Nanobody variants against a bacterial DUF433 protein

The surface this nanobody covers on its target, a bacterial DUF433 domain-containing protein, is made largely of loops bearing methionine, arginine, proline and tyrosine, bordered by helical residues. All structures and outcomes here are computed predictions rather than measurements, and real binding may differ.

Target sequence: MNLNRITFDPNVMGGKPCIRGMRVTVGTIVGLLATGRSNDEIIEAYPYLEMEDLRQALSYAAWRAEEVDIPVVFS

Starting nanobody: EVQLVESGGGLVQPGGSLTLSCAASGFTEIAQFMAWYRQAPGKKRELVAYILLTGTTNYMKSVKGRFTISRDNAKNSVYLQMNSLRAEDTAVYYCAAKSDEDPDLYWGQGTLVTVSS

A model of the two together, with the target as the first chain:
Amino acid sequence: MNLNRITFDPNVMGGKPCIRGMRVTVGTIVGLLATGRSNDEIIEAYPYLEMEDLRQALSYAAWRAEEVDIPVVFS
Amino acid sequence: EVQLVESGGGLVQPGGSLTLSCAASGFTEIAQFMAWYRQAPGKKRELVAYILLTGTTNYMKSVKGRFTISRDNAKNSVYLQMNSLRAEDTAVYYCAAKSDEDPDLYWGQGTLVTVSS
Repeated sequence: MNLNRITFDPNVMGGKPCIRGMRVTVGTIVGLLATGRSNDEIIEAYPYLEMEDLRQALSYAAWRAEEVDIPVVFS
Repeated sequence: EVQLVESGGGLVQPGGSLTLSCAASGFTEIAQFMAWYRQAPGKKRELVAYILLTGTTNYMKSVKGRFTISRDNAKNSVYLQMNSLRAEDTAVYYCAAKSDEDPDLYWGQGTLVTVSS
């Protein structure tokens, strides 16, 4: 799985996962897809995005969604 | 309220030059994406050039080498330097911008560029 287009920079969107250092988050792309927008509609609204950007955003989100969170309580 | 105001359109002879300007106001942060589109009579609006906050630019093939897009982030403004103008560049030119918080483009009112003898 190649995720080289997913970037983390504390100066860009507070360090959220973004596309190629741009101010567009993985969450934004996944959210647009979740509302039923096609890849072409997303590229039209964001002309600086490419199909590979959308594919990597989904791959990243899928990988993150399979992480298991175990609550840790410190006292 | 977000507003985009274009200026600099006019009549110019083939081979001439023109600089378009667009000032964006009402954004809560500097626009990530600023662009120029154009629409000739009877044709669909087409993306001419864009510039990102990082300075990355892109141009449609027919204008590459003749047009230069630039931006001034302090003024939240975008410019299009048009050189070696041709008759086929005649169109209404629209400024467009996008913020991080809105999935839709904001549009200016358009400025007419006529390239004619």

Numbering runs sequentially along each chain. Each candidate makes replacements in the template, the best nanobody so far, and these carry forward only if it takes over that role.

What happens when leucine 52 in CDR2 and proline 103 in CDR3 both change to tyrosine? The candidate underperforms in silico. Originally, Leu52 rests against the target's Met22 and Tyr48, while Pro103 grazes its Leu32, Arg37, Ala45 and Tyr46. The variant cannot be placed reliably, so the cause is unclear.

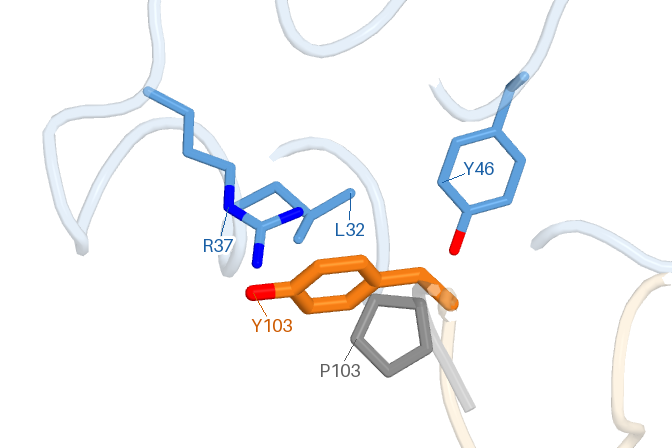
Proline 103 to tyrosine is overlaid on the earlier pose, with the old side chain gray, the new one orange, and target Leu32, Arg37 and Tyr46 blue. Here and below, any dashes link polar atoms that lie close in one sampled model; the text counts only contacts that most of the models share.

How do glutamate 101 to aspartate and aspartate 102 to glutamate fare in CDR3? Computed binding goes up, and this becomes the template. Glu101 has no lasting contact, whereas Asp101 lies against target Val24 and Thr28, hydrogen-bonds to Thr25 and Thr28, and makes backbone hydrogen bonds with Arg23 and Tyr46. Position 102 goes from grazing target Tyr46 to a backbone hydrogen bond with it, though the binder's Lys98 and Asp100 lose some packing. The shorter Asp101 may fit the threonine hydroxyls better, but neither replacement is tested alone.

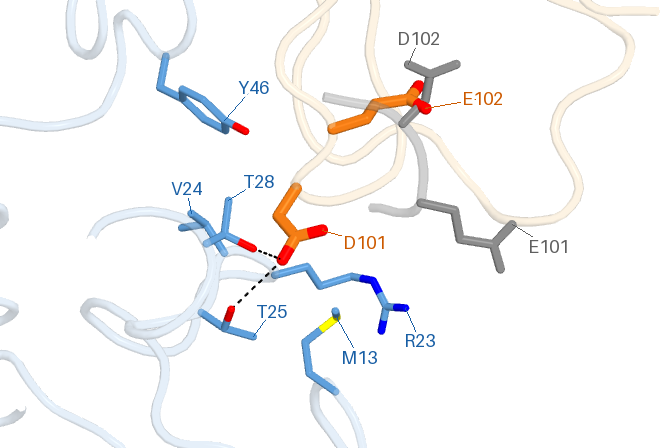
Glutamate 101 to aspartate and aspartate 102 to glutamate are overlaid in the new pose near target Arg23, Thr25, Thr28 and Tyr46.

What does proline 103 to glycine do? It is expected to hurt. Pro103 now leans on target Tyr46, and the glycine variant has no dependable pose. Losing the ring plausibly removes packing and loosens the loop.

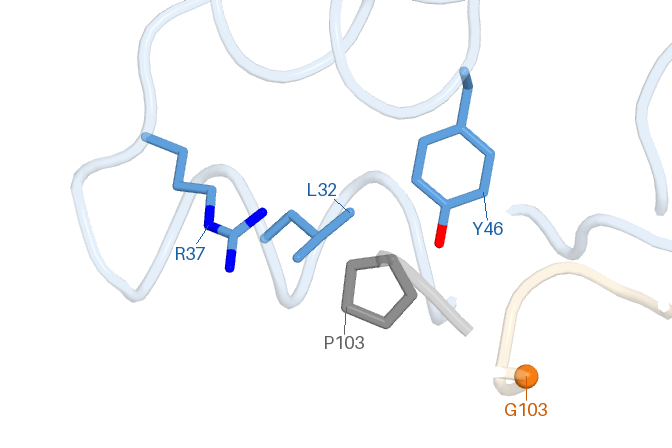
Proline 103 to glycine is overlaid on the earlier pose beside target Leu32, Arg37 and Tyr46.

How does aspartate 101 to asparagine compare? It scores below the template. The amide keeps hydrogen bonds to target Thr25, Thr28 and Tyr46, but loses the backbone pairing with Arg23 and the contact with Val24, suggesting a less well seated loop.

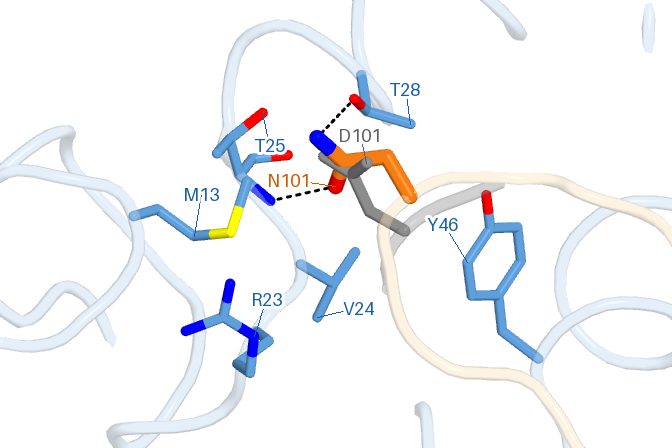
Aspartate 101 to asparagine appears with target Arg23, Val24, Thr25 and Thr28.

What follows from leucine 52 to phenylalanine with aspartate 100 to asparagine? Computed binding is about unchanged. The pose shifts, and Phe52 reaches target Met22 as well as Tyr48. Position 100 trades its salt bridge with target Arg23 for a backbone hydrogen bond, while binder Asp101 takes up the bridge. Losses elsewhere, including binder Tyr50's contact with target Tyr48, may offset the gains.

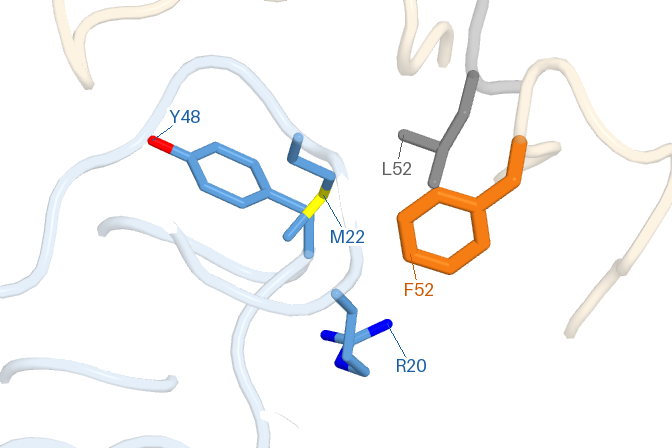
Leucine 52 to phenylalanine appears with target Arg20, Met22 and Tyr48.

What about leucine 52 to isoleucine with aspartate 100 to arginine? The calculation strongly disfavors the pair. In the template, these positions touch target Tyr48 and form a salt bridge with Arg23, respectively. Repulsion between arginines is plausible, but no trustworthy pose confirms it.

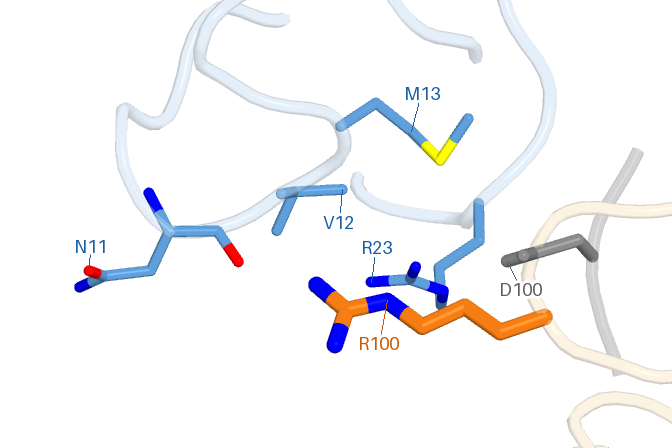
Aspartate 100 to arginine is overlaid on the earlier pose near target Met13 and Arg23.

Where do glutamate 29 to serine, in CDR1, and proline 103 to leucine leave the design? It scores about level with the template. Ser29 gives up a salt bridge to target Arg23, and position 103 exchanges packing against target Tyr46 for a backbone hydrogen bond. Either both changes matter little or they cancel.

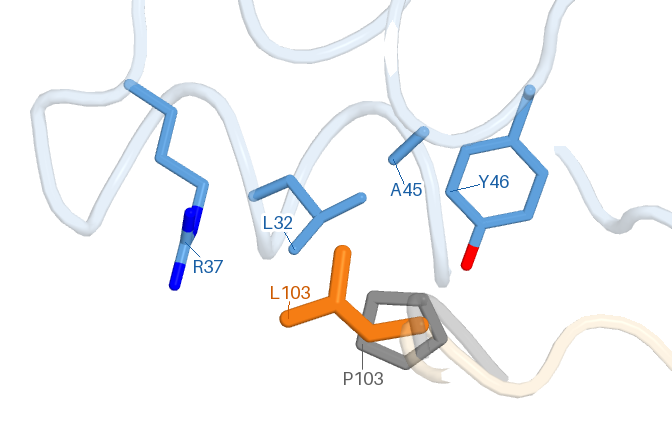
Proline 103 to leucine appears with target Leu32, Arg37, Ala45 and Tyr46.

How does proline 103 to phenylalanine fare? It outperforms the template in silico by a wide margin and replaces it. Where proline meets only target Tyr46, phenylalanine lies against Leu32, Arg37 and Ala45 and makes a backbone hydrogen bond to Tyr46. Binder Asp100 also gains contact with target Met13. The large ring probably buries nonpolar surface that proline leaves exposed.

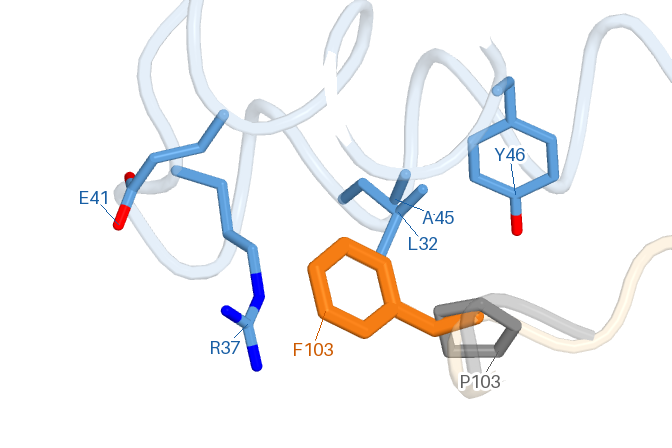
Proline 103 to phenylalanine appears with target Leu32, Arg37, Ala45 and Tyr46.

What is the effect of phenylalanine 33 to threonine in CDR1? Computed binding goes down sharply. Phe33 covers target Pro47 and Tyr48, rings that suit an aromatic partner. Small, polar threonine presumably cannot do the same, although the variant's placement is uncertain.

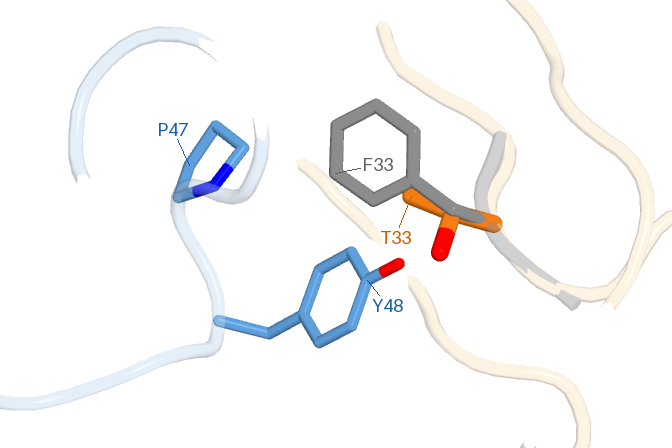
Phenylalanine 33 to threonine is overlaid on the earlier pose beside target Pro47 and Tyr48.

What does aspartate 100 to arginine do alone? It is expected to hurt greatly. Contact with target Met13 remains, but the salt bridge to Arg23 gives way to neighboring positive charges, which likely repel. The binder's Leu47 and Tyr50 also lose contact with target Pro47.

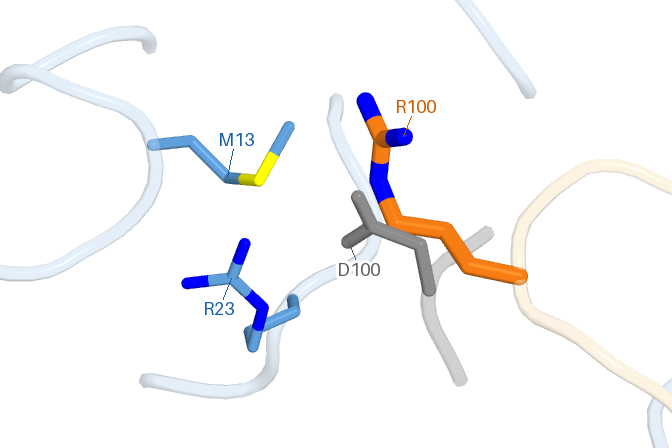
Aspartate 100 to arginine appears with target Met13 and Arg23.

How do glutamine 32 to tyrosine, in CDR1, and phenylalanine 103 to tryptophan compare? The calculation has no clear preference. Tyr32 adds target Tyr48 to the existing Arg23 contact, and Trp103 extends its packing to target Glu41, Ile42 and Tyr46. Meanwhile, binder Glu29 loses its salt bridge. Touching more surface need not improve a prediction.

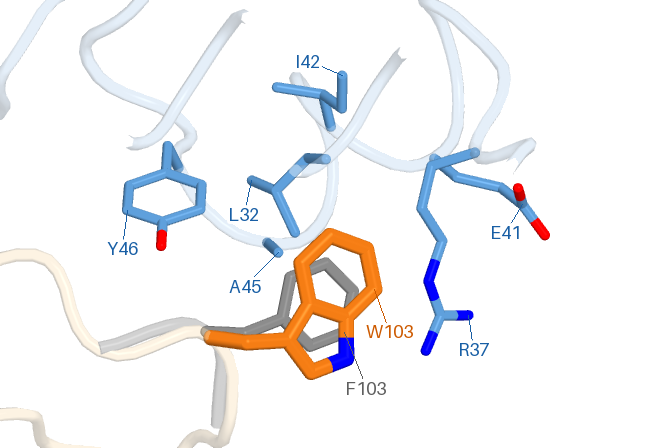
Phenylalanine 103 to tryptophan appears with target Leu32, Arg37, Glu41, Ile42 and Tyr46.

What comes of aspartate 101 to phenylalanine? Computed binding stays about the same. The hydrogen bonds to target Thr25, Thr28 and Tyr46 vanish, and the ring finds no stable partner. New packing by binder Lys98 against target Tyr46 and Tyr48 may compensate.

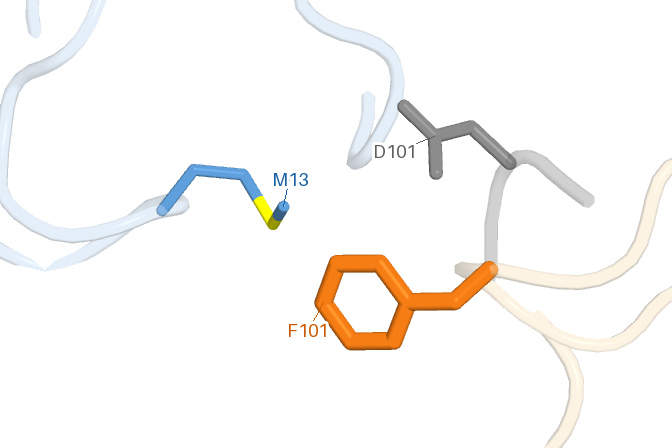
Aspartate 101 to phenylalanine is overlaid in the new pose near target Met13.

And aspartate 101 to isoleucine? This candidate roughly ties with the template. Isoleucine also gives up aspartate's contacts, while binder Lys98 again settles against the target's tyrosines. The contacts do not fully explain why these losses are tolerated when asparagine is disfavored.

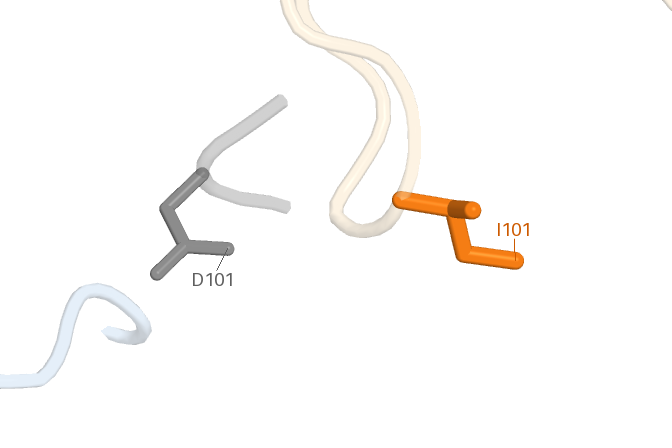
Aspartate 101 to isoleucine is overlaid in the new pose, with no target residue near enough to draw.

What happens with glutamate 102 to aspartate and phenylalanine 103 to methionine? The pair scores far below the template. Both positions lose their backbone hydrogen bonds to target Tyr46, and Met103 touches target Arg37, Ala45 and Tyr46 but misses Leu32. Either replacement, or both, could be responsible.

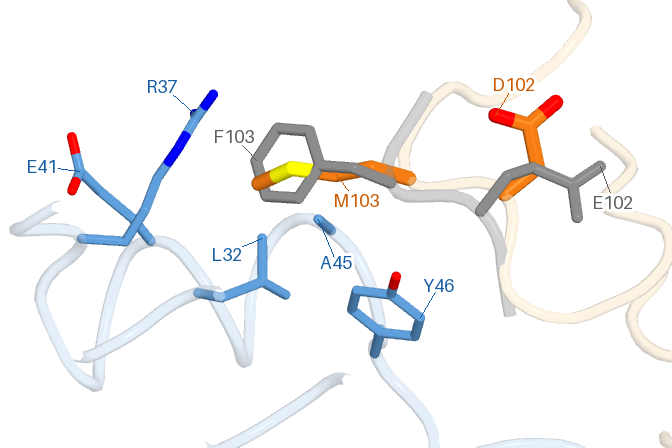
Glutamate 102 to aspartate and phenylalanine 103 to methionine appear with target Leu32, Arg37, Ala45 and Tyr46.

How does tyrosine 50 to arginine in CDR2 fare? It underperforms badly in silico. Tyrosine lies against target Pro47 and Tyr48, which arginine only skims, and the binder's framework Leu47 also leaves Pro47. A flexible, charged chain seems a poor substitute for a ring here.

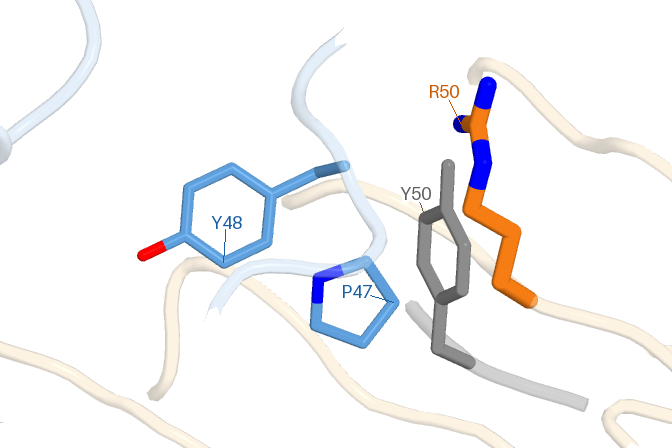
Tyrosine 50 to arginine appears with target Pro47 and Tyr48.

What does glutamine 32 to valine do? Computed binding goes down. Valine still touches target Arg23, but binder Asp101 loses a hydrogen bond to target Thr25, so the cost may be indirect.

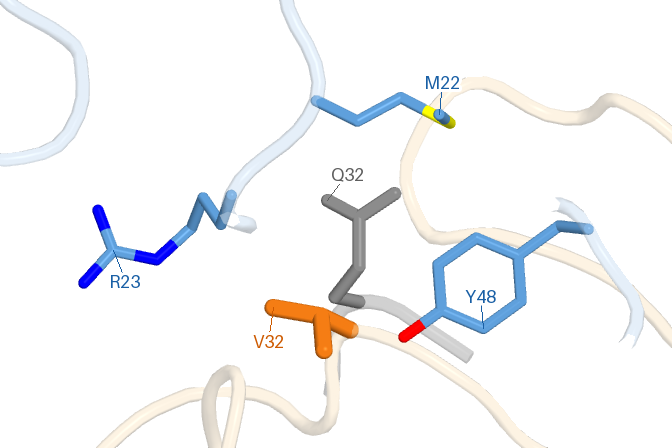
Glutamine 32 to valine appears with target Met22, Arg23 and Tyr48.

What about glutamine 32 to aspartate? It is disfavored by the calculation. Packing against target Arg23 becomes a salt bridge, but the binder's Leu47 and Tyr50 part from target Pro47. The added charge pair may come at the expense of fit elsewhere.

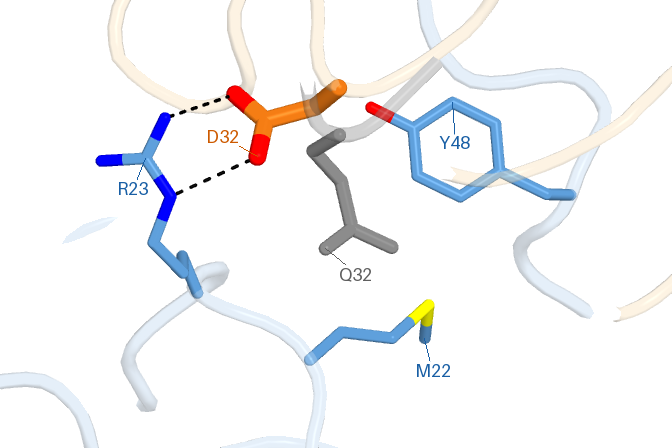
Glutamine 32 to aspartate appears with target Met22, Arg23 and Tyr48.

How does serine 99 to tyrosine in CDR3 compare? It is expected to help, and the candidate becomes the template. Serine only brushes target Arg23, whereas Tyr99 makes a backbone hydrogen bond to it. Binder Lys98 gains packing against target Tyr46 and Tyr48, though binder Glu29 loses its salt bridge. The benefit may come from repositioning the loop rather than from contacts of the ring.

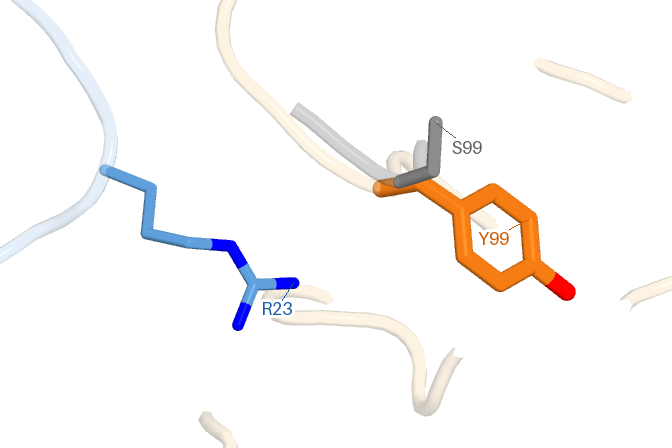
Serine 99 to tyrosine appears with target Arg23.

What results from glutamine 32 to tryptophan with aspartate 101 to phenylalanine? Computed binding falls steeply. Trp32 keeps target Met22 and reaches Tyr48, but loses glutamine's packing and hydrogen bond with Arg23. Phe101 lies against target Met13, Arg23 and Val24, without aspartate's bonds to Arg23, Thr25 and Thr28. The binder's Ile30 and Tyr99 also lose their bonds to Arg23, suggesting that the pair disrupts a shared network.

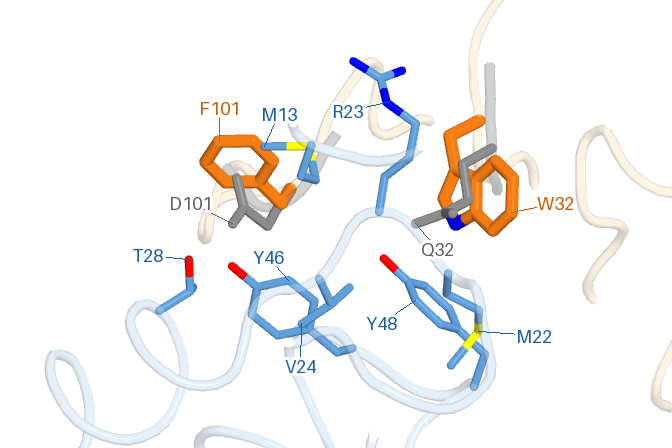
Glutamine 32 to tryptophan and aspartate 101 to phenylalanine appear with target Met13, Met22, Arg23, Val24 and Tyr48.

The best design overall combines serine 99 to tyrosine, glutamate 101 to aspartate, aspartate 102 to glutamate and proline 103 to phenylalanine. It scores far above the start, and its interface is predicted with moderate confidence.

Final nanobody: EVQLVESGGGLVQPGGSLTLSCAASGFTEIAQFMAWYRQAPGKKRELVAYILLTGTTNYMKSVKGRFTISRDNAKNSVYLQMNSLRAEDTAVYYCAAKYDDEFDLYWGQGTLVTVSS

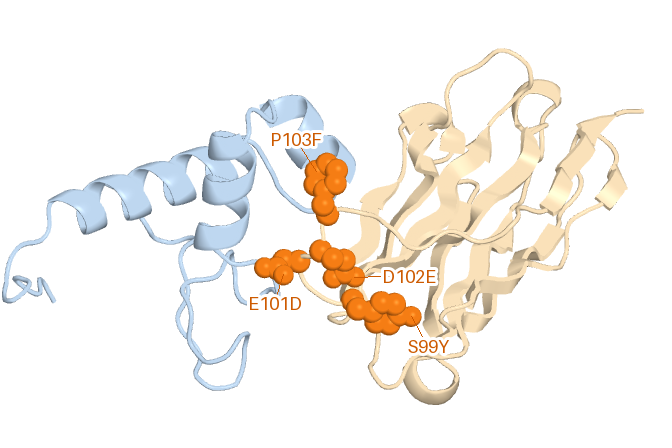
The final complex shows the target in pale blue and the binder in pale orange, with side chains that differ from the start as orange spheres.

The predictions favor a binder that combines aromatic packing with polar contacts around target Arg23. They prefer a large ring at binder position 103 against target Leu32, Arg37 and Ala45: phenylalanine, or perhaps tryptophan, which is tested only alongside another replacement. They also favor keeping the binder's Phe33 and Tyr50 over target Pro47 and Tyr48.

Around Arg23, the preferred binder residues are Gln32, Tyr99 and Asp100, while the Glu29 salt bridge appears dispensable. Asp101, introduced with Glu102, suits the target's Thr25 and Thr28, although nonpolar residues at 101 are tolerated as single replacements in a template with Ser99. By these predictions, the choices to avoid are arginine at 50 or 100, threonine at 33, glycine at 103, asparagine at 101, and valine or aspartate at 32.